# Nanobody design against a vacuolar protein sorting-associated protein 28 homolog

The target was the vacuolar protein sorting-associated protein 28 homolog from Oxyuridae.

Target sequence: MNGVEVDQSLLQDVRLYENNRERERVDSLSELYAVLKSLECLETLFAGDYINHEEYAGECTKLLRQYKMALRQAQVEKVDEFVAKYQMTCPAALERIREGHPVIVRKKENTPKLIKDVVETFITYIDQLKLNVRAVDDLQPSLNDLYLSISAFPALPDDADSKVKVKKWLDRLNQMSATDEVGEEEARQMTFDIESAYTAFNRFLETH

Starting nanobody sequence: EVQLVESGGGLVQAGGSLRLSCVASGITISGNLMAWYRQPPGNERDWVATIYREAAFYADSVKGRFTVSRDNAKNTLYLQMNSLEPEDTATYYCWDLSEAIWGQGTLVTVSS

Here is the predicted structure of the unmutated complex.
């Protein structure tokens, strides 16, 4: 039994005062439950080799975006408390949510396509910052794409300056609310760090 | 317009069987992650089954009794329910990940 158990007297009281907002909140809780369950199923499929990484990563990214929307609409502050309250078994889903991105698989060889993908995602993100994009909802997807691209790049160490700086800011954005905006001072530091990471990546390519 | 429409619910005695259908319009469900949920009277929606491509997952309470499948030519998701028990009484909902939408539900009542 994975539903919310509600005292009948409390249910009648809530129903009497319920507006469109309360109804939307209840529907959003059901949506959050569905997204978490779907993410857990998808992780199980990937772990069992039933889907390839490319297909998995696309679906996982969609689920993580829908998770953030459902979390916001349901006004849930801590997903761990939601999972405990509804007695869900979704450890893989919670790990994906904590990481903020699909499972990463390194490629075996450098290809012009992999280099192109990293460069394009760097430029896309830097251009957003220069165009004064500050909303977390707009920045996080692009930074996530950048991190996935650079993390898939072969032979780039985990402690490479380019990876570390990108991960630092992805973790920061993932800790913020979807409705937040990055302040101007933080945006300047982010821009400096991401441009520095881009330079470091280009230097890595020159020596490897 | 994108819609999911459930049907096939009804009254059945314990031990009986029903097959639920979820017909999609406005989207193609082939290969999509889709699921069945149920809402017992006075309770929240509970997960029943999920299907993605050829793989299916089931809640422990329905394993071995329920089978989820789809017919891509008819753009329809199915839930075959066997060995029904009174605790299976609920409104059954179809859910689609790609559009994040629910159907209207179909009521299943299992009598003793």
């Amino acid at each position: 039994m994975n539903g919310v158990e509600v005292d009948q007297s409390l249910l009648q009281d809530v129903r009497l005062y319920e507006n469109n907002r309360e109804r939307e909140r209840v529907d959003s809780l059901s949506e959050l439950y569905a997204v978490l369950k779907s993410l857990e199923c998808l992780e199980t499929l990937f772990a069992g080799d039933y889907i390839n990484h490319e297909e998995y990563a696309g679906e996982c990214t969609k689920l993580l975006r829908q998770y953030k929307m459902a979390l916001r609409q349901a006004q849930v502050e801590k997903v761990d408390e939601f999972v405990a309250k509804y007695q869900m078994t979704c450890p893989a889903a919670l790990e994906r949510i904590r990481e903020g991105h699909p499972v990463i698989v390194r490629k075996k060889e450098n290809t012009p396509k992999l280099i192109k993908d990293v460069v394009e995602t760097f430029i896309t993100y830097i251009d957003q910052l220069k165009l004064n994009v500050r909303a977390v909802d707009d920045l996080q997807p692009s930074l996530n794409d950048l991190y996935l691209s650079i993390s898939a790049f072969p032979a780039l160490p985990d402690d490479a300056d380019s990876k570390v700086k990108v991960k630092k800011w992805l973790d920061r954005l993932n800790q913020m609310s979807a409705t937040d905006e990055v302040g101007e001072e933080e945006a300047r530091q982010m821009t400096f760090d991401i441009e520095s990471a881009y330079t470091a990546f280009n230097r890595f390519l020159e020596t490897h | 317009e994108v819609q999911l429409v459930e049907s096939g619910g009804g009254l059945v005695q314990a031990g009986g069987s029903l097959r639920l259908s979820c017909v999609a319009s406005g989207i193609t469900i082939s290969g999509n992650l889709m699921a069945w949920y149920r809402q017992p009277p006075g309770n929240e929606r509970d997960w029943v089954a999920t299907i993605y491509r050829e793989a299916a997952f089931y809640a422990d309470s329905v394993k071995g009794r329920f089978t989820v499948s789809r017919d891509n030519a008819k753009n329809t998701l199915y839930l075959q329910m066997n060995s029904l028990e009174p605790e299976d009484t609920a409104t059954y909902y179809c859910w689609d990940l790609s559009e994040a939408i629910w159907g209207q539900g179909t009521l299943v009542t299992v009598s003793s």

All structures and effects on binding below are computational predictions, and none was measured.

## A100L

The first candidate carried A100L in the binder's CDR3 (numbering is sequential along each chain) and was expected to bind about as well as the starting design. Alanine had only grazed target E31 and Q66, whereas leucine packed against Q66. Elsewhere, binder L33 gained contact with target L42 and binder Y52 formed a hydrogen bond to target E55, but binder W95 lost its hydrogen bond to target E31. These changes may have offset one another. The starting sequence remained the working design.

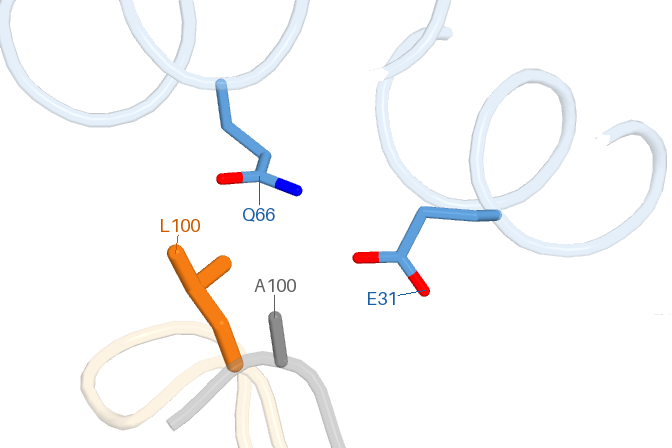
A100L near target E31 and Q66, with the old side chain in gray, the new one in orange and target residues in blue. Each close-up shows one of several predicted models, with close polar atoms joined by dashes; the discussion ignores those that don't recur across predictions.

## L97D

With L97D, also in CDR3, the candidate was expected to be a much weaker binder. Leucine had rested against target L63 while its backbone hydrogen-bonded to target Q66. No reliable binding pose emerged for aspartate. Placing a negative charge beside hydrophobic L63 and near the target's acidic E59 was probably unfavorable, and leucine was kept.

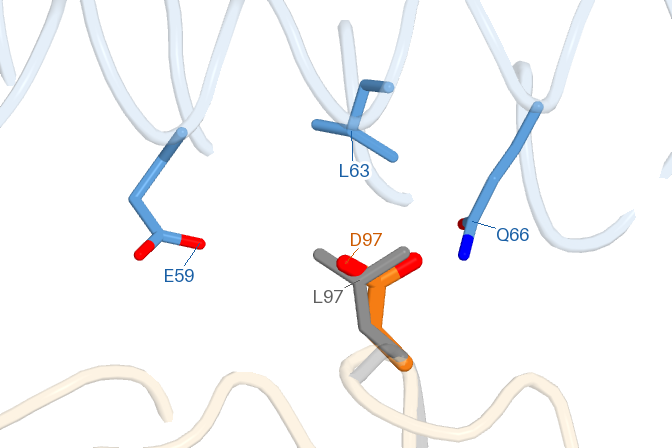
L97D laid onto the earlier design's pose, with target E59, L63 and Q66.

## Y52N

The CDR2 substitution Y52N was expected to give a weaker binder. Tyrosine had spanned target L45, I51 and E59, and the asparagine candidate could not be placed with confidence. A short amide presumably could not cover the two hydrophobic residues as an aromatic ring did, so Y52 stayed.

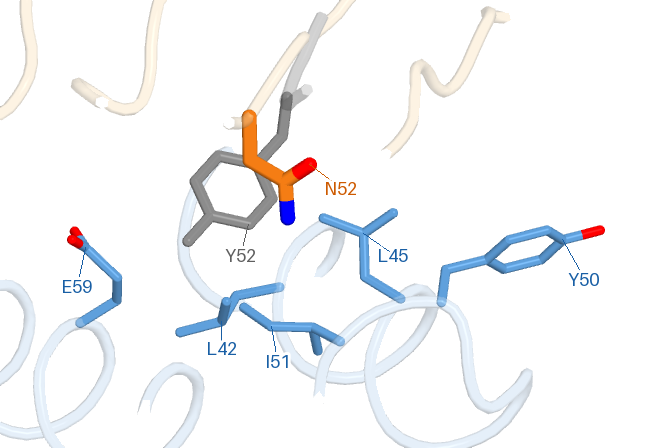
Y52N with target L42, L45, Y50, I51 and E59.

## W95R

A much weaker binder was expected from W95R in CDR3. Tryptophan had lain against target E31, A34 and S38 and hydrogen-bonded to E31. Although arginine can pair with glutamate, this candidate had no dependable pose. A flexible, charged chain was probably a poor replacement for a flat ring on the helix surface, and the substitution was dropped.

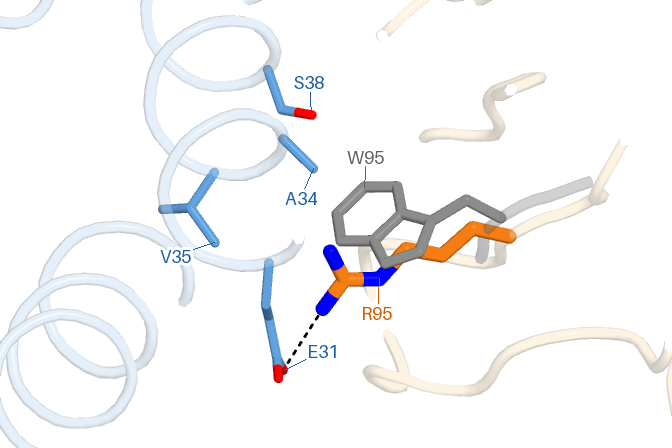
W95R with target E31, A34, V35 and S38.

## F57W

Enlarging a CDR2 ring through F57W was expected to make the nanobody a weaker binder. Phenylalanine had fitted against target C41, T44 and L45, while the pose with tryptophan was uncertain. The larger ring may have been too wide for this patch. The working design retained F57.

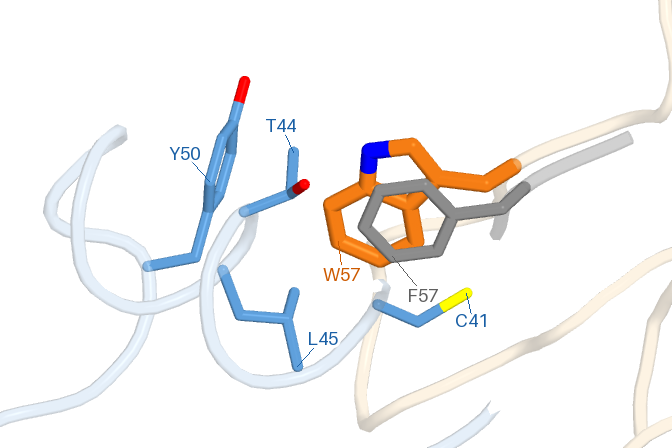
F57W with target C41, T44, L45 and Y50.

## L33T

The candidate with L33T in CDR1 was expected to be a far weaker binder. Leucine had packed against target S38, and threonine yielded no convincing complex. Being shorter and more polar, it may have left this part of the interface underfilled. It was not adopted.

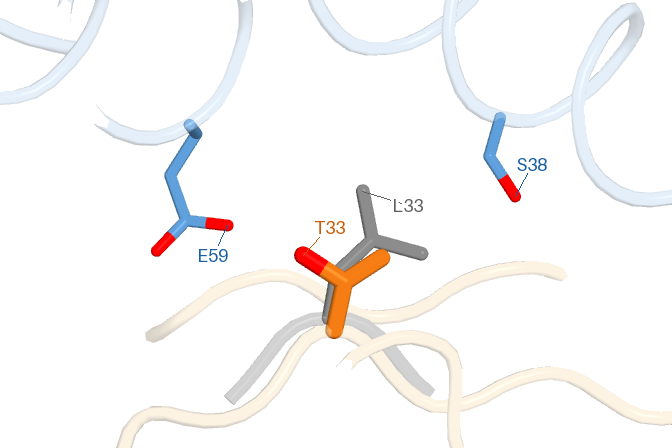
L33T with target S38 and E59.

## L97Y

L97Y in CDR3 was expected to produce a stronger binder. Tyrosine preserved leucine's contact with target L63 and the backbone hydrogen bond to target Q66. It also packed against target E59 and K62 and hydrogen-bonded to E59. A neutral ring with a polar tip plausibly suited this mixture of charged and hydrophobic residues, even though binder W95 lost its hydrogen bond to target E31. This candidate became the working design.

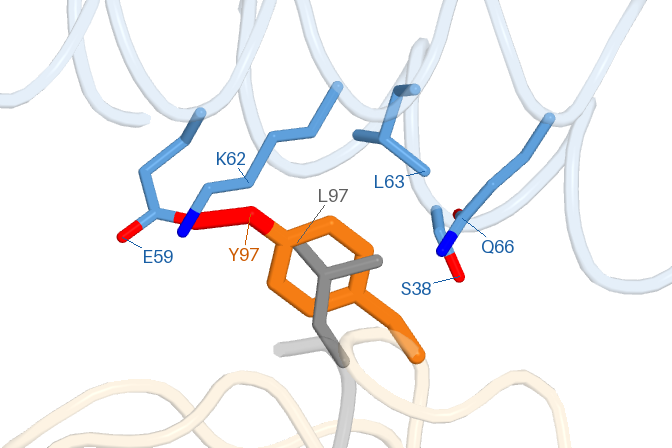
L97Y with target S38, E59, K62, L63 and Q66.

## Y97F

Removing the tyrosine's hydroxyl with Y97F gave a candidate expected to be a weaker binder than the working design. Phenylalanine packed against target K62, L63 and Q66 and kept the backbone hydrogen bond, but lost both the hydrogen bond and the packing with target E59. This suggested that a ring at this position benefited from a polar tip. Y97 was retained.

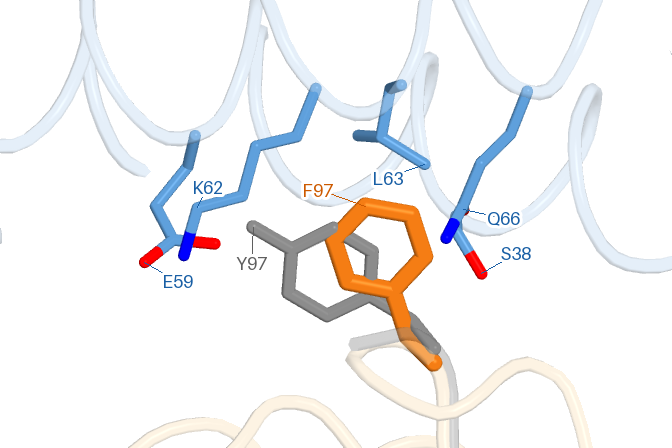
Y97F with target S38, E59, K62, L63 and Q66.

## R53Y

In CDR2, R53Y was expected to yield a much weaker binder. Arginine had formed a salt bridge with target E55 and a hydrogen bond to the backbone of target Y50. The tyrosine candidate lacked a trustworthy pose, probably because a neutral ring could not replace the charge pairing. Arginine stayed.

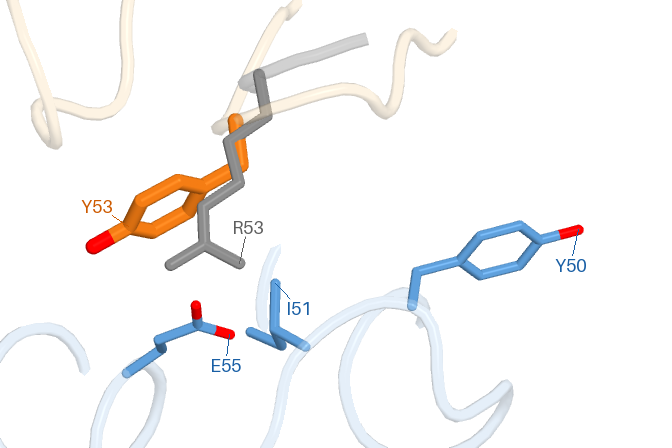
R53Y with target Y50, I51 and E55.

## A100S

A100S in CDR3 was expected to result in a weaker binder. Alanine had made only marginal contact with target E31 and Q66, and serine added a hydrogen bond to E31. The contacts alone did not explain the decline, although a new hydrogen bond does not always repay the cost of removing water from its partners. Alanine was kept.

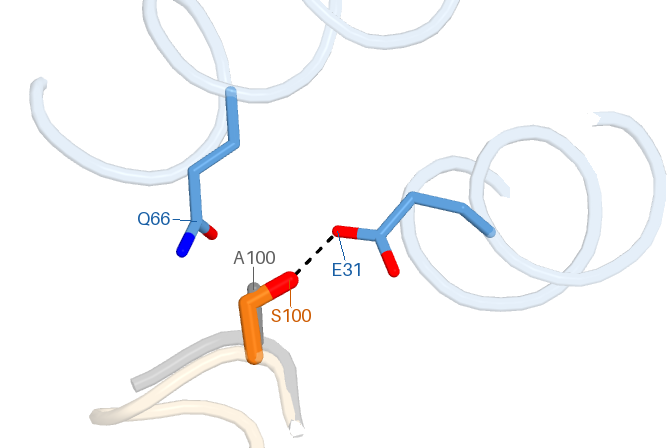
A100S with target E31 and Q66.

## W95V

The CDR3 substitution W95V led to a candidate expected to be a far weaker binder. In the working design, tryptophan covered target A34, V35 and S38. Valine, like arginine earlier, gave no reliable pose. Hydrophobic character alone therefore seemed insufficient, and the site probably needed the broad ring. W95 remained.

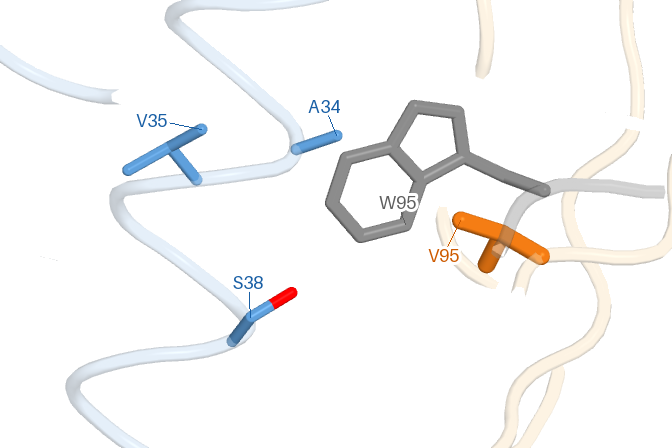
W95V with target A34, V35 and S38.

## T50I

With T50I in CDR2, a much weaker binder was expected. Threonine had sat against target C41, and the isoleucine candidate could not be positioned confidently. Both residues are beta-branched, so the likely causes were isoleucine's extra bulk or its lack of a hydroxyl. The working design was unchanged.

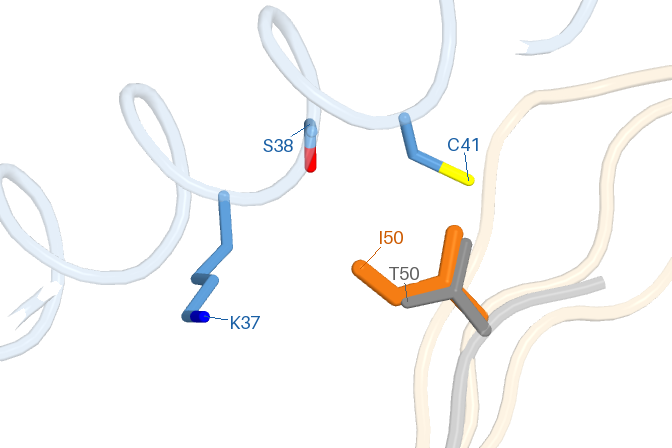
T50I with target K37, S38 and C41.

## T50K

T50K at the same CDR2 position was also expected to give a far weaker binder. Threonine's contact with target C41 gave way to an uncertain pose. Lysine is long and could have brought a positive charge close to target K37. Together with isoleucine, it suggested that there was little room here, and threonine was retained.

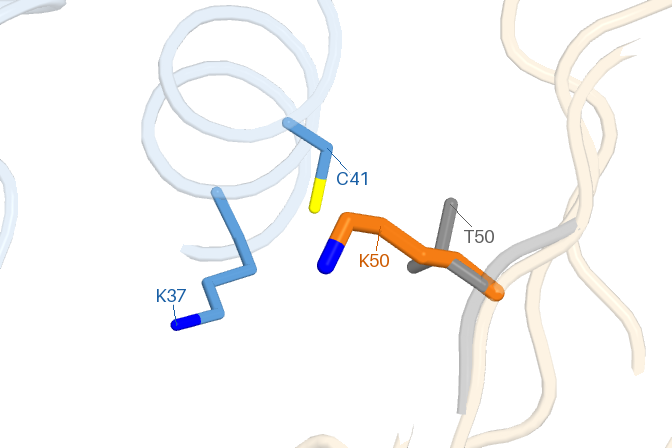
T50K laid onto the earlier design's pose, with target K37 and C41.

## L33F

The CDR1 substitution L33F was expected to make a stronger binder. Where leucine had touched target S38, phenylalanine packed against target C41 and L42, one helical turn further along. The larger ring apparently reached a nonpolar patch, consistent with the poor prediction for the shorter threonine. The working design now carried F33 and Y97.

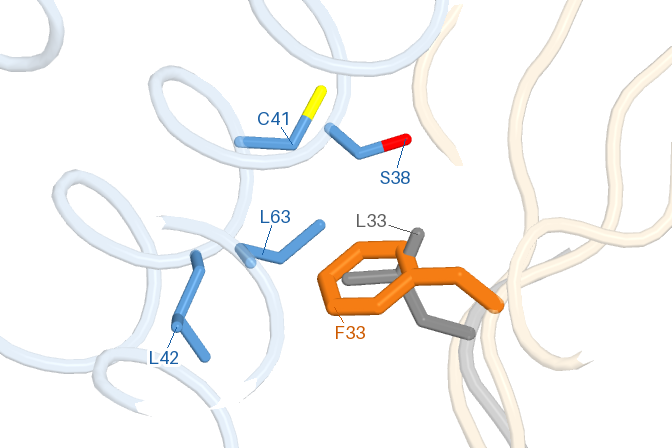
L33F with target S38, C41, L42 and L63.

## A55G

The candidate bearing A55G in CDR2 was expected to be a much weaker binder. Alanine and glycine both merely brushed target L45, so the contacts did not account for so large an effect. Glycine may have made the loop more flexible, unsettling nearby binder residues Y52, R53 and F57. The substitution was set aside.

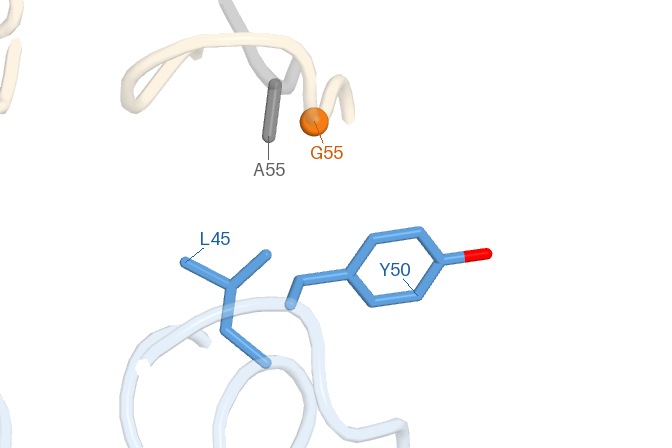
A55G with target L45 and Y50.

## T50I in the F33 background

Tried with F33 in place, T50I was again expected to produce a far weaker binder. Threonine still packed against target C41, and isoleucine again left the pose unresolved. The CDR1 change had apparently not made this site more tolerant, so T50 stayed.

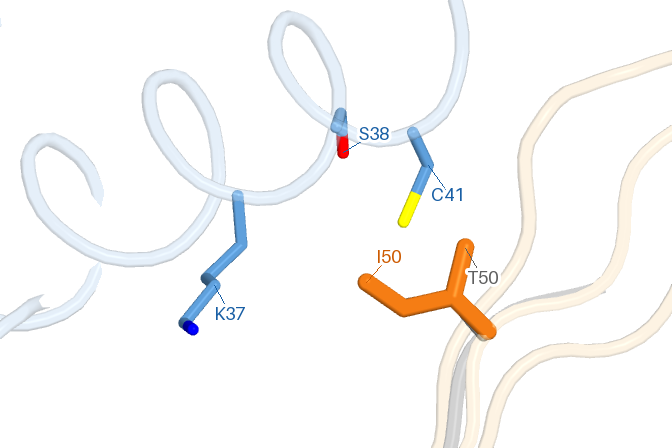
T50I in the F33 background, with target K37, S38 and C41.

## Y97S

Y97S in CDR3 gave a candidate expected to be a much stronger binder. Serine gave up tyrosine's hydrogen bond to target E59 and its packing against target L63, keeping only the backbone hydrogen bond to target Q66. Binder F33, however, now packed against both E59 and L63. In the framework, binder R45 lost contact with target S30 and came close to the like-charged target R23.

The likeliest explanation was that the two rings had competed for one surface, and that a small, uncharged residue at 97 let F33 settle onto it. Tyrosine's advantage over leucine and phenylalanine had been seen with L33 present. Serine was tried only with F33, so its benefit may have depended on that neighbor. This candidate became the working design.

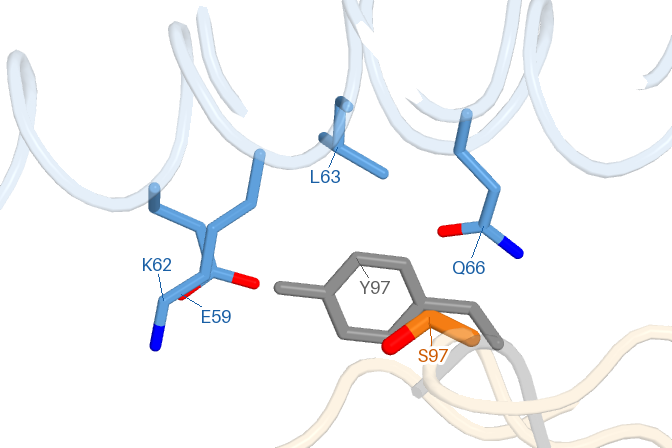
Y97S with target E59, K62, L63 and Q66.

## The final design

The best design overall differed from the start by L33F and L97S, the latter reached by way of tyrosine. It had a confidently modelled interface and was expected to be a much stronger binder than the starting nanobody.

Final sequence: EVQLVESGGGLVQAGGSLRLSCVASGITISGNFMAWYRQPPGNERDWVATIYREAAFYADSVKGRFTVSRDNAKNTLYLQMNSLEPEDTATYYCWDSSEAIWGQGTLVTVSS

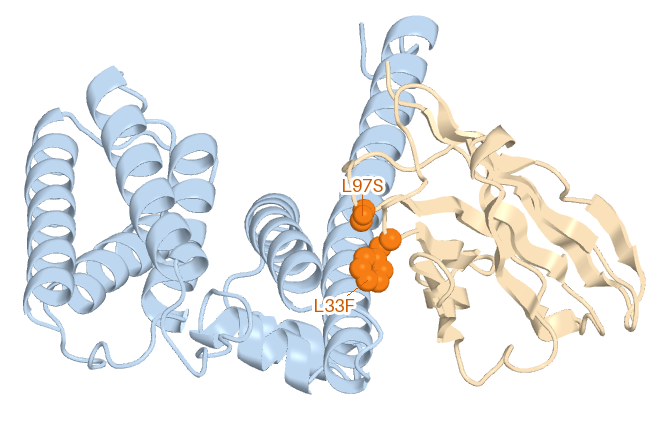
The whole final complex, with the target in pale blue, the binder in pale orange and the side chains that differ from the start as orange spheres.

## What the predictions favor for this target

The predictions favored aromatic side chains spread over a largely helical target surface. Binder F33 covered target S38, C41, L42, E59 and L63, while binder W95 covered target E31, A34, V35 and S38 and hydrogen-bonded to E31. In CDR2, binder Y52 lay against target L45, I51 and E59, and binder F57 against target C41, T44 and L45. The binder's framework residues Y37, R45, W47, W102 and G103 extended the interface along target residues 23 to 37, but were never varied.

Around these rings, the binder fared best with a positive arginine at 53 facing target E55, a compact threonine at 50 against target C41, and alanine at 55. With F33 present, position 97 favored a small, neutral serine whose backbone still bonded to target Q66. At binder position 100, neither leucine nor serine improved on alanine.

The binder changes to avoid, by these predictions, were shrinking the residues at 33, 52 or 95, enlarging those at 50 or 57, removing the charge at 53, and introducing glycine at 55, arginine at 95 or aspartate at 97.